The starting design was an 82-residue helical minibinder that had no well-defined placement on its target, the sulfur carrier protein ThiS from Staphylococcaceae. All structures and outcomes described here were computed, and remain plausible predictions that no measurement has confirmed.

Target sequence: MQCTVNGELHYFETDITIATLLDHLDVDDNRIVVEHNGELIKKSVFKQQEVKNNDRLELLEFVGGG

Starting binder sequence: PSEREIERITEELRESVKILRGYIMKAERGDATPEDDRDNARRIRSATEAVQALVAAGRQDELVELAVEAISPARAKIKARQ

Here is the predicted structure of the unmutated complex.
């Protein structure tokens, strides 16, 4: 399975959840908004929302409080 | 974006969140019309852009989270009705 995250390719042995993807990338999910194939995904479903082959993710990170 | 622009985006997003929450409830009651669906599909698109802008500016963290909580289920209602 491959997906793009912020325009960069990533490879995984199997389909994974958004939560597992973020953990793998060492991303703090408290300070991000996730777009999955153009849709905003709420945090409560990160552990259930699967990332499939050829999916596109955009991780929108908050720039420090401003 | 300027402080004035951030304020404008913030106010518009707050209003959009309120309307999207109302739409979700209307759809759950079975009262949503095709016009409601079209209006709120457009509202989701502009609200998503507002979320992107506020995140990039590092502003309005709580509103952004509330907006995602409204946008996600509102979009699910529109998809279920297509």
């Amino acid at each position: 399975m491959q997906c793009t995250v912020n325009g960069e390719l990533h490879y995984f042995e199997t389909d994974i959840t958004i939560a597992t993807l973020l953990d793998h990338l060492d991303v703090d999910d408290n300070r991000i908004v996730v777009e999955h194939n153009g849709e905003l995904i709420k945090k409560s479903v990160f552990k259930q929302q699967e990332v499939k082959n050829n999916d596109r993710l955009e991780l929108l990170e908050f720039v420090g409080g401003g | 974006p300027s402080e004035r622009e951030i304020e404008r985006i913030t106010e518009e997003l707050r209003e959009s969140v309120k309307i999207l929450r109302g739409y979700i409830m209307k759809a759950e009651r079975g009262d949503a019309t095709p016009e409601d669906d079209r209006d709120n599909a457009r509202r989701i698109r502009s609200a998503t852009e507002a979320v992107q802008a506020l995140v990039a500016a590092g502003r309005q963290d709580e509103l952004v989270e509330l907006a995602v909580e409204a946008i996600s289920p509102a979009r699910a209602k529109i998809k279920a009705r297509q």

Each trial made one change to the incumbent, meaning the best design up to that point, and was judged against it.

Trial 1 changed Glu69 to Gln in the binder's third helix, and the modelled interaction got weaker. The change removed a negative charge while keeping nearly the same shape. Neither version could be placed reliably on the target, so no contact explained the result.

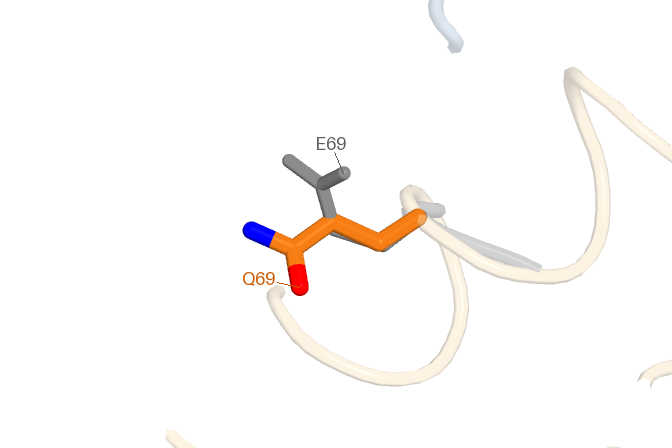
Binder Glu69 (gray) to Gln (orange), with the old binder laid onto the new pose and no target residue (blue in other close-ups) near enough to draw. Only one of the repeated predictions is pictured each time, with dashes for its possible hydrogen bonds; the discussion ignores those that don't recur across predictions.

In trial 2, Val64 to Trp, also in the third helix, weakened the modelled interaction. A bulky indole may have been hard to accommodate in place of a small branched side chain, but both poses were too uncertain to tell. The starting design remained the incumbent.

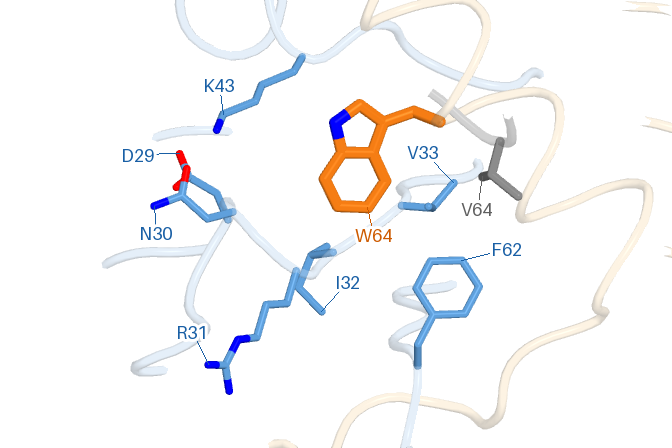
Val64 to Trp, with target residues including Arg31, Val33, Lys43 and Phe62.

Trial 3 changed Asp61 to Arg in the same helix, and the modelled interaction got stronger. The binder now took up a defined pose, in which Arg61 lay against target Phe62 and hydrogen-bonded to the backbone of target Asn30, despite the like charge of target Lys43 nearby. The gain may have come from replacing a short, charged group with a side chain able to cover an aromatic ring. Arg61 was carried forward.

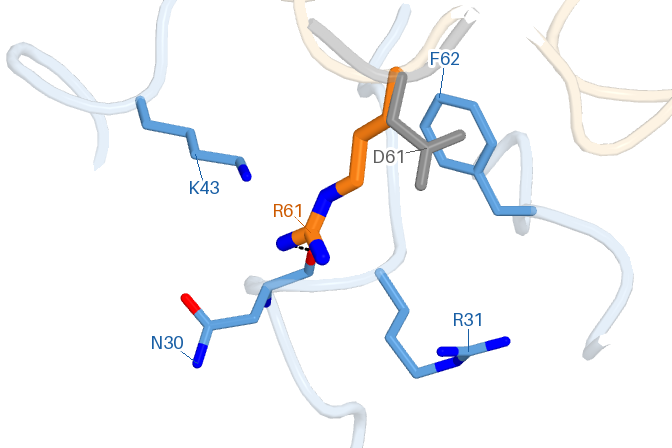
Asp61 to Arg, with target Asn30, Arg31, Lys43 and Phe62.

Trial 4, Arg61 to Leu, left the modelled interaction about the same. Leucine still rested on target Phe62, but had neither the hydrogen bond to target Asn30 nor the charge near target Lys43. Elsewhere, binder Arg75 lost its contact with target Glu39. The hydrogen bond thus appeared dispensable, or its loss was offset by reduced repulsion. Arg61 stayed.

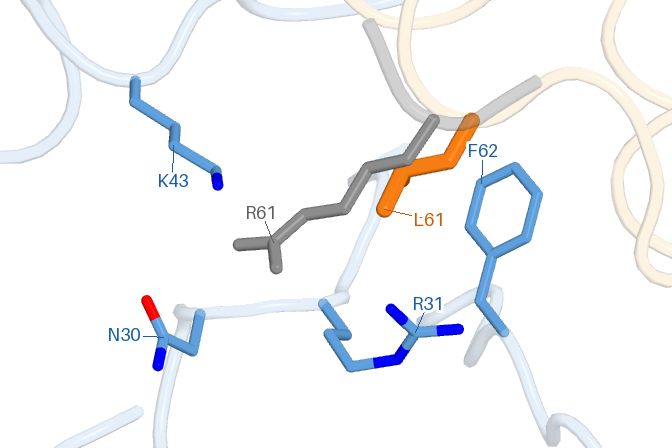
Arg61 to Leu, with target Asn30, Arg31, Lys43 and Phe62.

With Val51 to Trp in the binder's second helix, trial 5 gave a weaker modelled interaction. Valine had made a nonpolar contact with target Leu40, whereas the variant found no settled position. Tryptophan was probably too large for the space between the helix and that leucine.

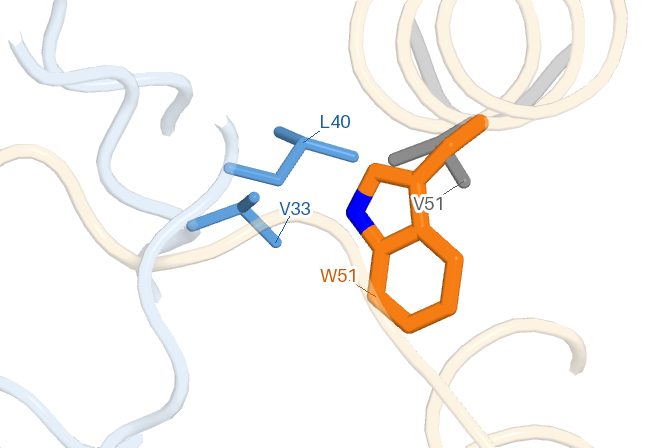
Val51 to Trp, laid onto the earlier design's pose, with target Val33 and Leu40.

Trial 6 changed Val68 to Asp in the third helix, and the modelled interaction became much weaker. Val68 had sat against target Leu40 and Lys42, and with aspartate the pose became unreliable. The cost of burying a carboxylate beside a leucine likely exceeded any attraction to the lysine.

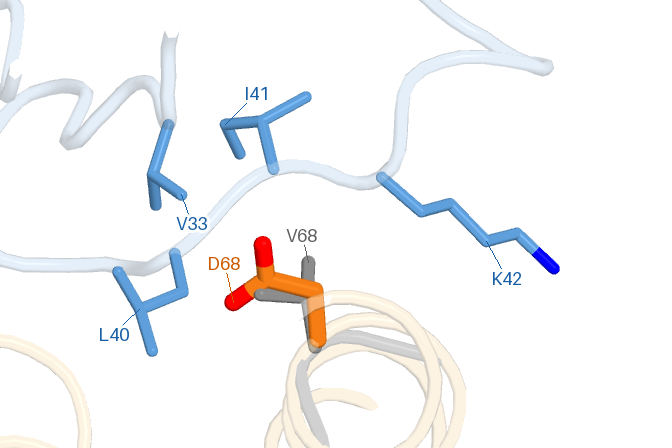
Val68 to Asp, laid onto the earlier design's pose, with target Val33, Leu40, Ile41 and Lys42.

Ile71 to Val, in trial 7, greatly weakened the modelled interaction. This third-helix isoleucine had also contacted target Leu40, and trimming a single carbon left the binder without a dependable placement. Nonpolar character alone seemed insufficient here, presumably because the side chain also had to reach its partner.

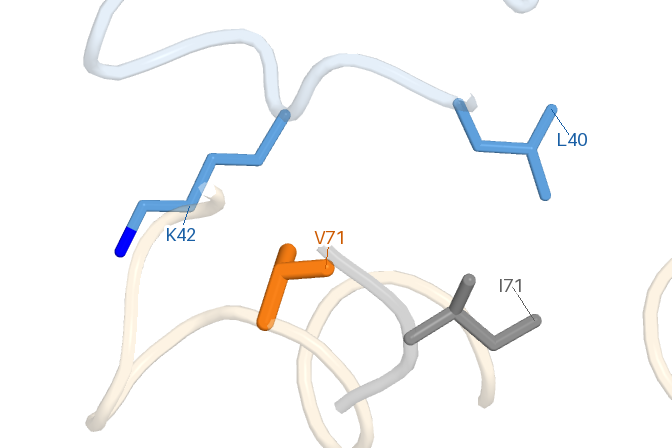
Ile71 to Val, laid onto the earlier design's pose, with target Leu40 and Lys42.

Trial 8 changed Arg61 to Pro, and the modelled interaction was essentially unchanged. Proline kept the contact with target Phe62 and gave up arginine's hydrogen bond and charge. It was probably tolerated because the position lay near the start of the helix, where proline disrupts little. Packing against the target's ring was the contact shared by arginine, leucine and proline. The incumbent retained Arg61.

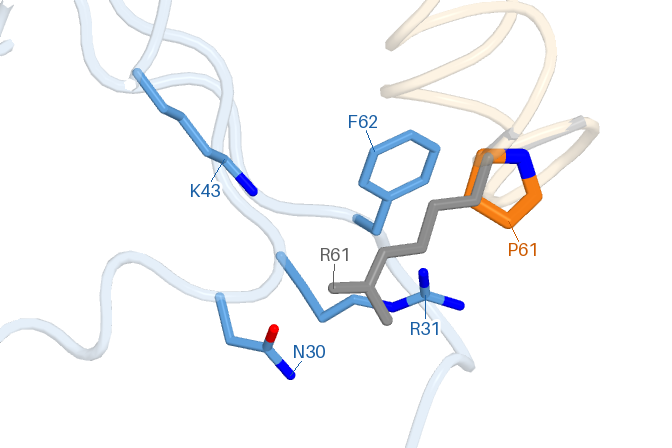
Arg61 to Pro, with target Asn30, Arg31, Lys43 and Phe62.

In trial 9, Arg59 to Tyr, in the loop before the binder's third helix, made the modelled interaction weaker. Both side chains only grazed target Phe62, so the new ring gained no real aromatic packing. The contacts did not account for the decline.

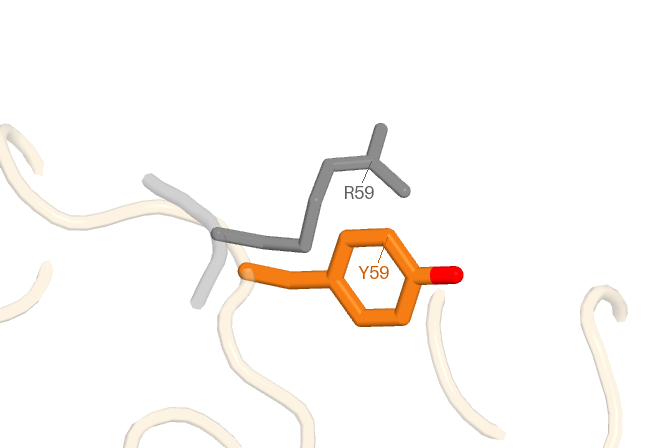
Arg59 to Tyr, with no target residue close enough to be drawn.

Trial 10 changed Glu69 to Tyr, and the modelled interaction weakened. In the incumbent, Glu69 lay along target Lys42, while the variant could not be positioned with any certainty. Since glutamine had also fared worse, negative charge near that lysine may have been useful.

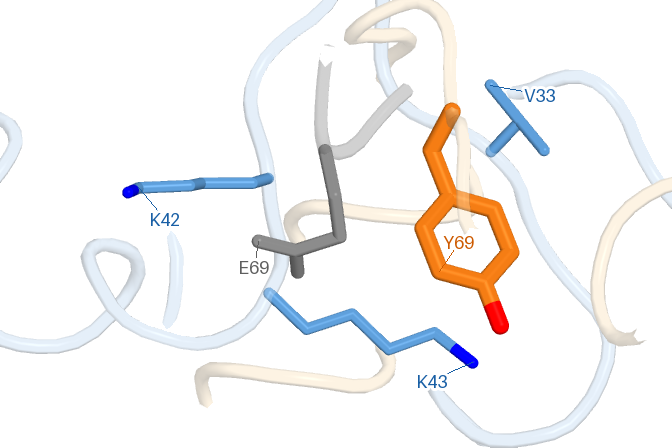
Glu69 to Tyr, laid onto the earlier design's pose, with target Val33, Lys42 and Lys43.

Pro73 to Asp, in trial 11, made the modelled interaction much stronger. Proline had made no consistent contact with the target, whereas aspartate pressed against target Lys42 and formed a salt bridge with it. Binder Val68 also gained a contact with target Val33. The charge pair probably contributed, as may the removal of a proline from the middle of the third helix, where it would interrupt backbone hydrogen bonding. This variant, carrying Arg61 and Asp73, became the incumbent.

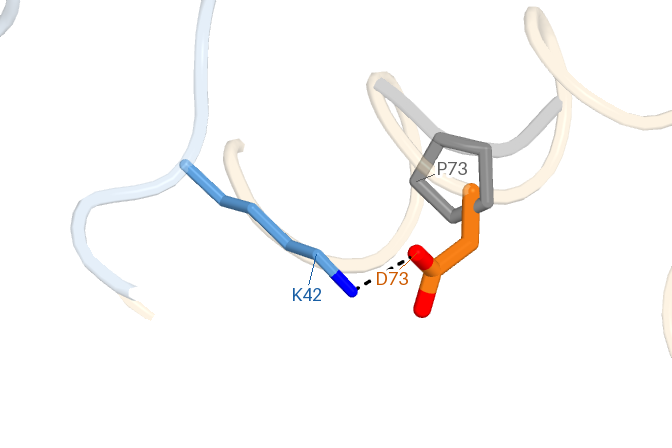
Pro73 to Asp, with target Lys42.

Trial 12 changed Val51 to Leu and yielded a weaker modelled interaction. Where valine had fitted against target Leu40, leucine only brushed that residue and target Val33. Binder Val55 also lost its contact with target Glu61, as did binder Val68 with target Leu40. Together with the tryptophan result, this suggested that extra bulk at position 51 displaced the surrounding interface.

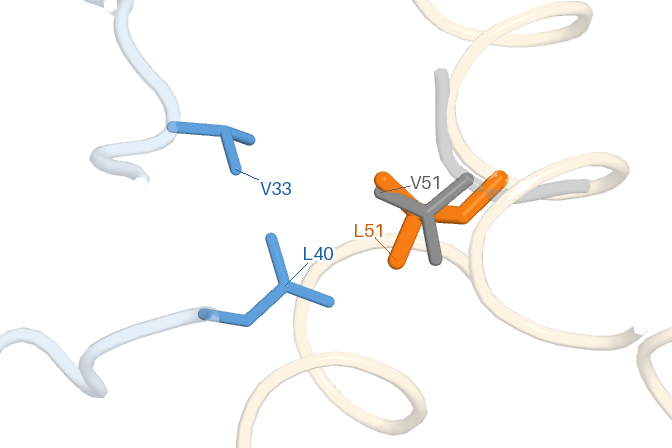
Val51 to Leu, with target Val33 and Leu40.

After Val64 to Met in trial 13, the modelled interaction was far weaker. Both residues contacted target Phe62, but with methionine, binder Gln52 gained packing against target Glu35 while binder Val55 parted from target Glu61. The longer, more flexible chain may have shifted the binder, consistent with the earlier result for tryptophan, although these modest differences did not fully explain so large a loss.

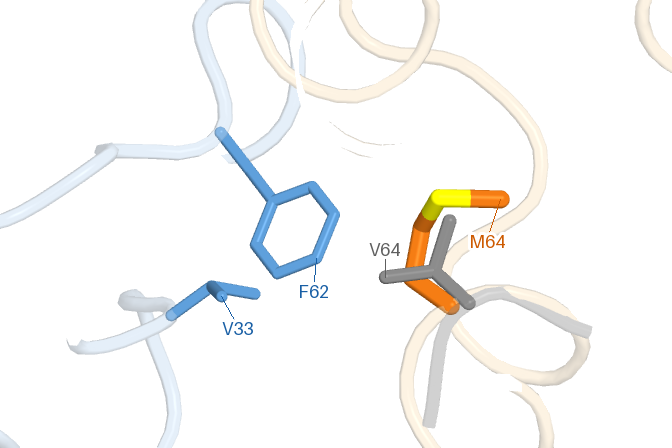
Val64 to Met, with target Val33 and Phe62.

Trial 14 repeated Val68 to Asp, now in the presence of Asp73, and the modelled interaction again got much weaker. Valine had been nestled among target Val33, Leu40 and Lys42, and the variant had no clear pose. The salt bridge from Asp73 apparently could not compensate for a charge in this largely nonpolar patch.

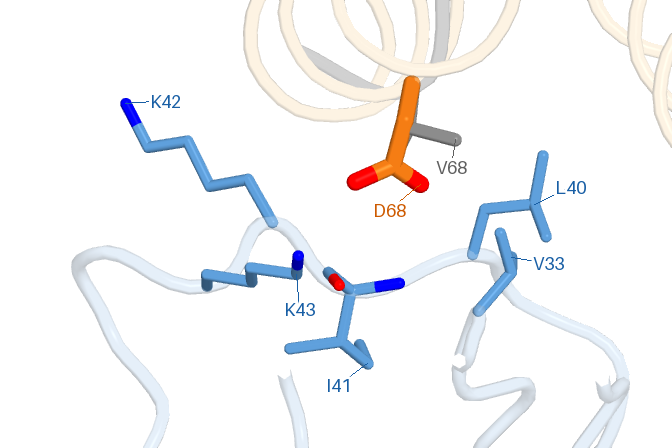
Val68 to Asp, laid onto the earlier design's pose, with target Val33, Leu40, Ile41, Lys42 and Lys43.

Ser72 to Ala, in trial 15, made no appreciable difference to the modelled interaction. Either small side chain reached from the third helix to target Lys42, which implied that the hydroxyl added little. Ser72 was retained.

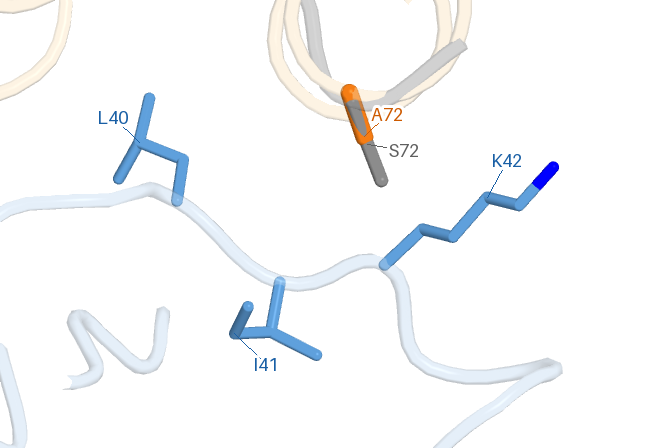
Ser72 to Ala, with target Leu40, Ile41 and Lys42.

Trial 16 changed Asp73 to Arg, and the modelled interaction weakened sharply. Position 73 lost its salt bridge and kept only a glancing contact with target Lys42, as might be expected of like charges. Binder Glu69 paired with the lysine instead, but did not make up the loss. Because arginine suits a helix well, the advantage of Asp73 seemed to involve its charge as well as the absence of proline.

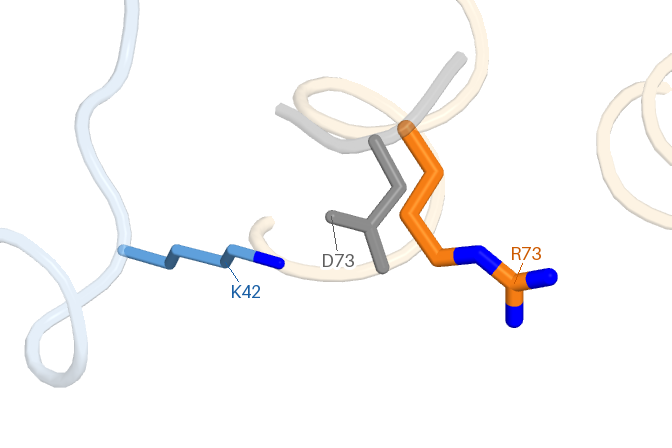
Asp73 to Arg, with target Lys42.

In trial 17, Arg75 to Asn in the third helix strengthened the modelled interaction. Arginine had leaned on target Glu39 without forming a salt bridge, and the shorter, neutral asparagine scarcely reached it. The reduced contact offered no clear explanation for the gain. Asn75 was kept.

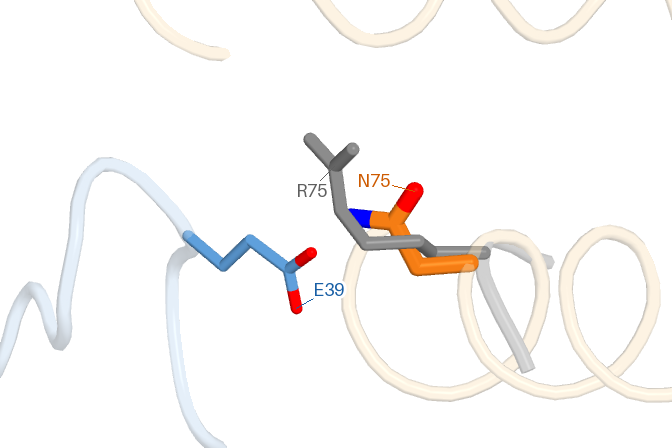
Arg75 to Asn, with target Glu39.

The best design overall combined Asp61 to Arg, Pro73 to Asp and Arg75 to Asn. Its modelled interaction was much stronger than that of the starting design, and its interface was predicted with confidence.

Final binder sequence: PSEREIERITEELRESVKILRGYIMKAERGDATPEDDRDNARRIRSATEAVQALVAAGRQRELVELAVEAISDANAKIKARQ

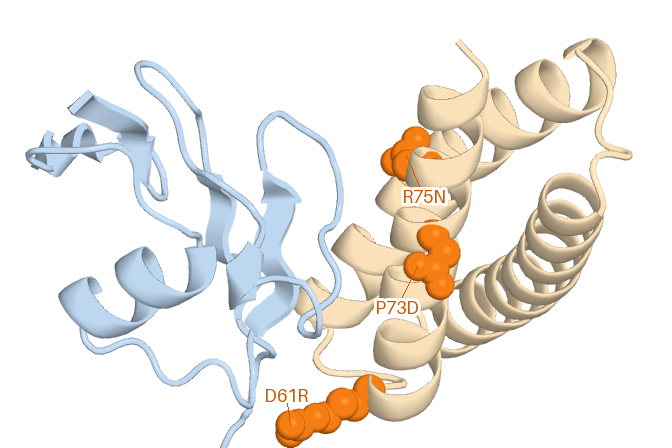
The whole final complex, with the target pale blue, the binder pale orange and the side chains that differ from the start as orange spheres.

The predictions favored a binder that covered target Leu40, Val33 and Phe62 with closely fitted, mostly nonpolar side chains from two helices. Binder Thr48, Val51, Val68 and Ile71 gathered around target Leu40, with Val68 also reaching target Val33. Binder Val55, Arg61 and Val64 met target Phe62, and Val55 extended to target Leu60 and Glu61. Among the residues compared, valine was preferred at binder positions 51, 64 and 68 and isoleucine at 71, while position 61 accepted arginine, leucine or proline.

Around this core, the predictions favored acidic side chains near target Lys42, namely binder Asp73 and Glu69, with either serine or alanine at 72. Asparagine was preferred to arginine at 75, and arginine to tyrosine at 59, for reasons that remained unclear. Binder Gln52 hydrogen-bonded to target Glu35 and binder Lys79 formed a salt bridge with target Glu39, although neither position was varied. The features to avoid, as modelled, were added bulk at 51 or 64, a shorter side chain at 71, aspartate at 61 or 68, loss of the acid at 69, and proline or arginine at 73.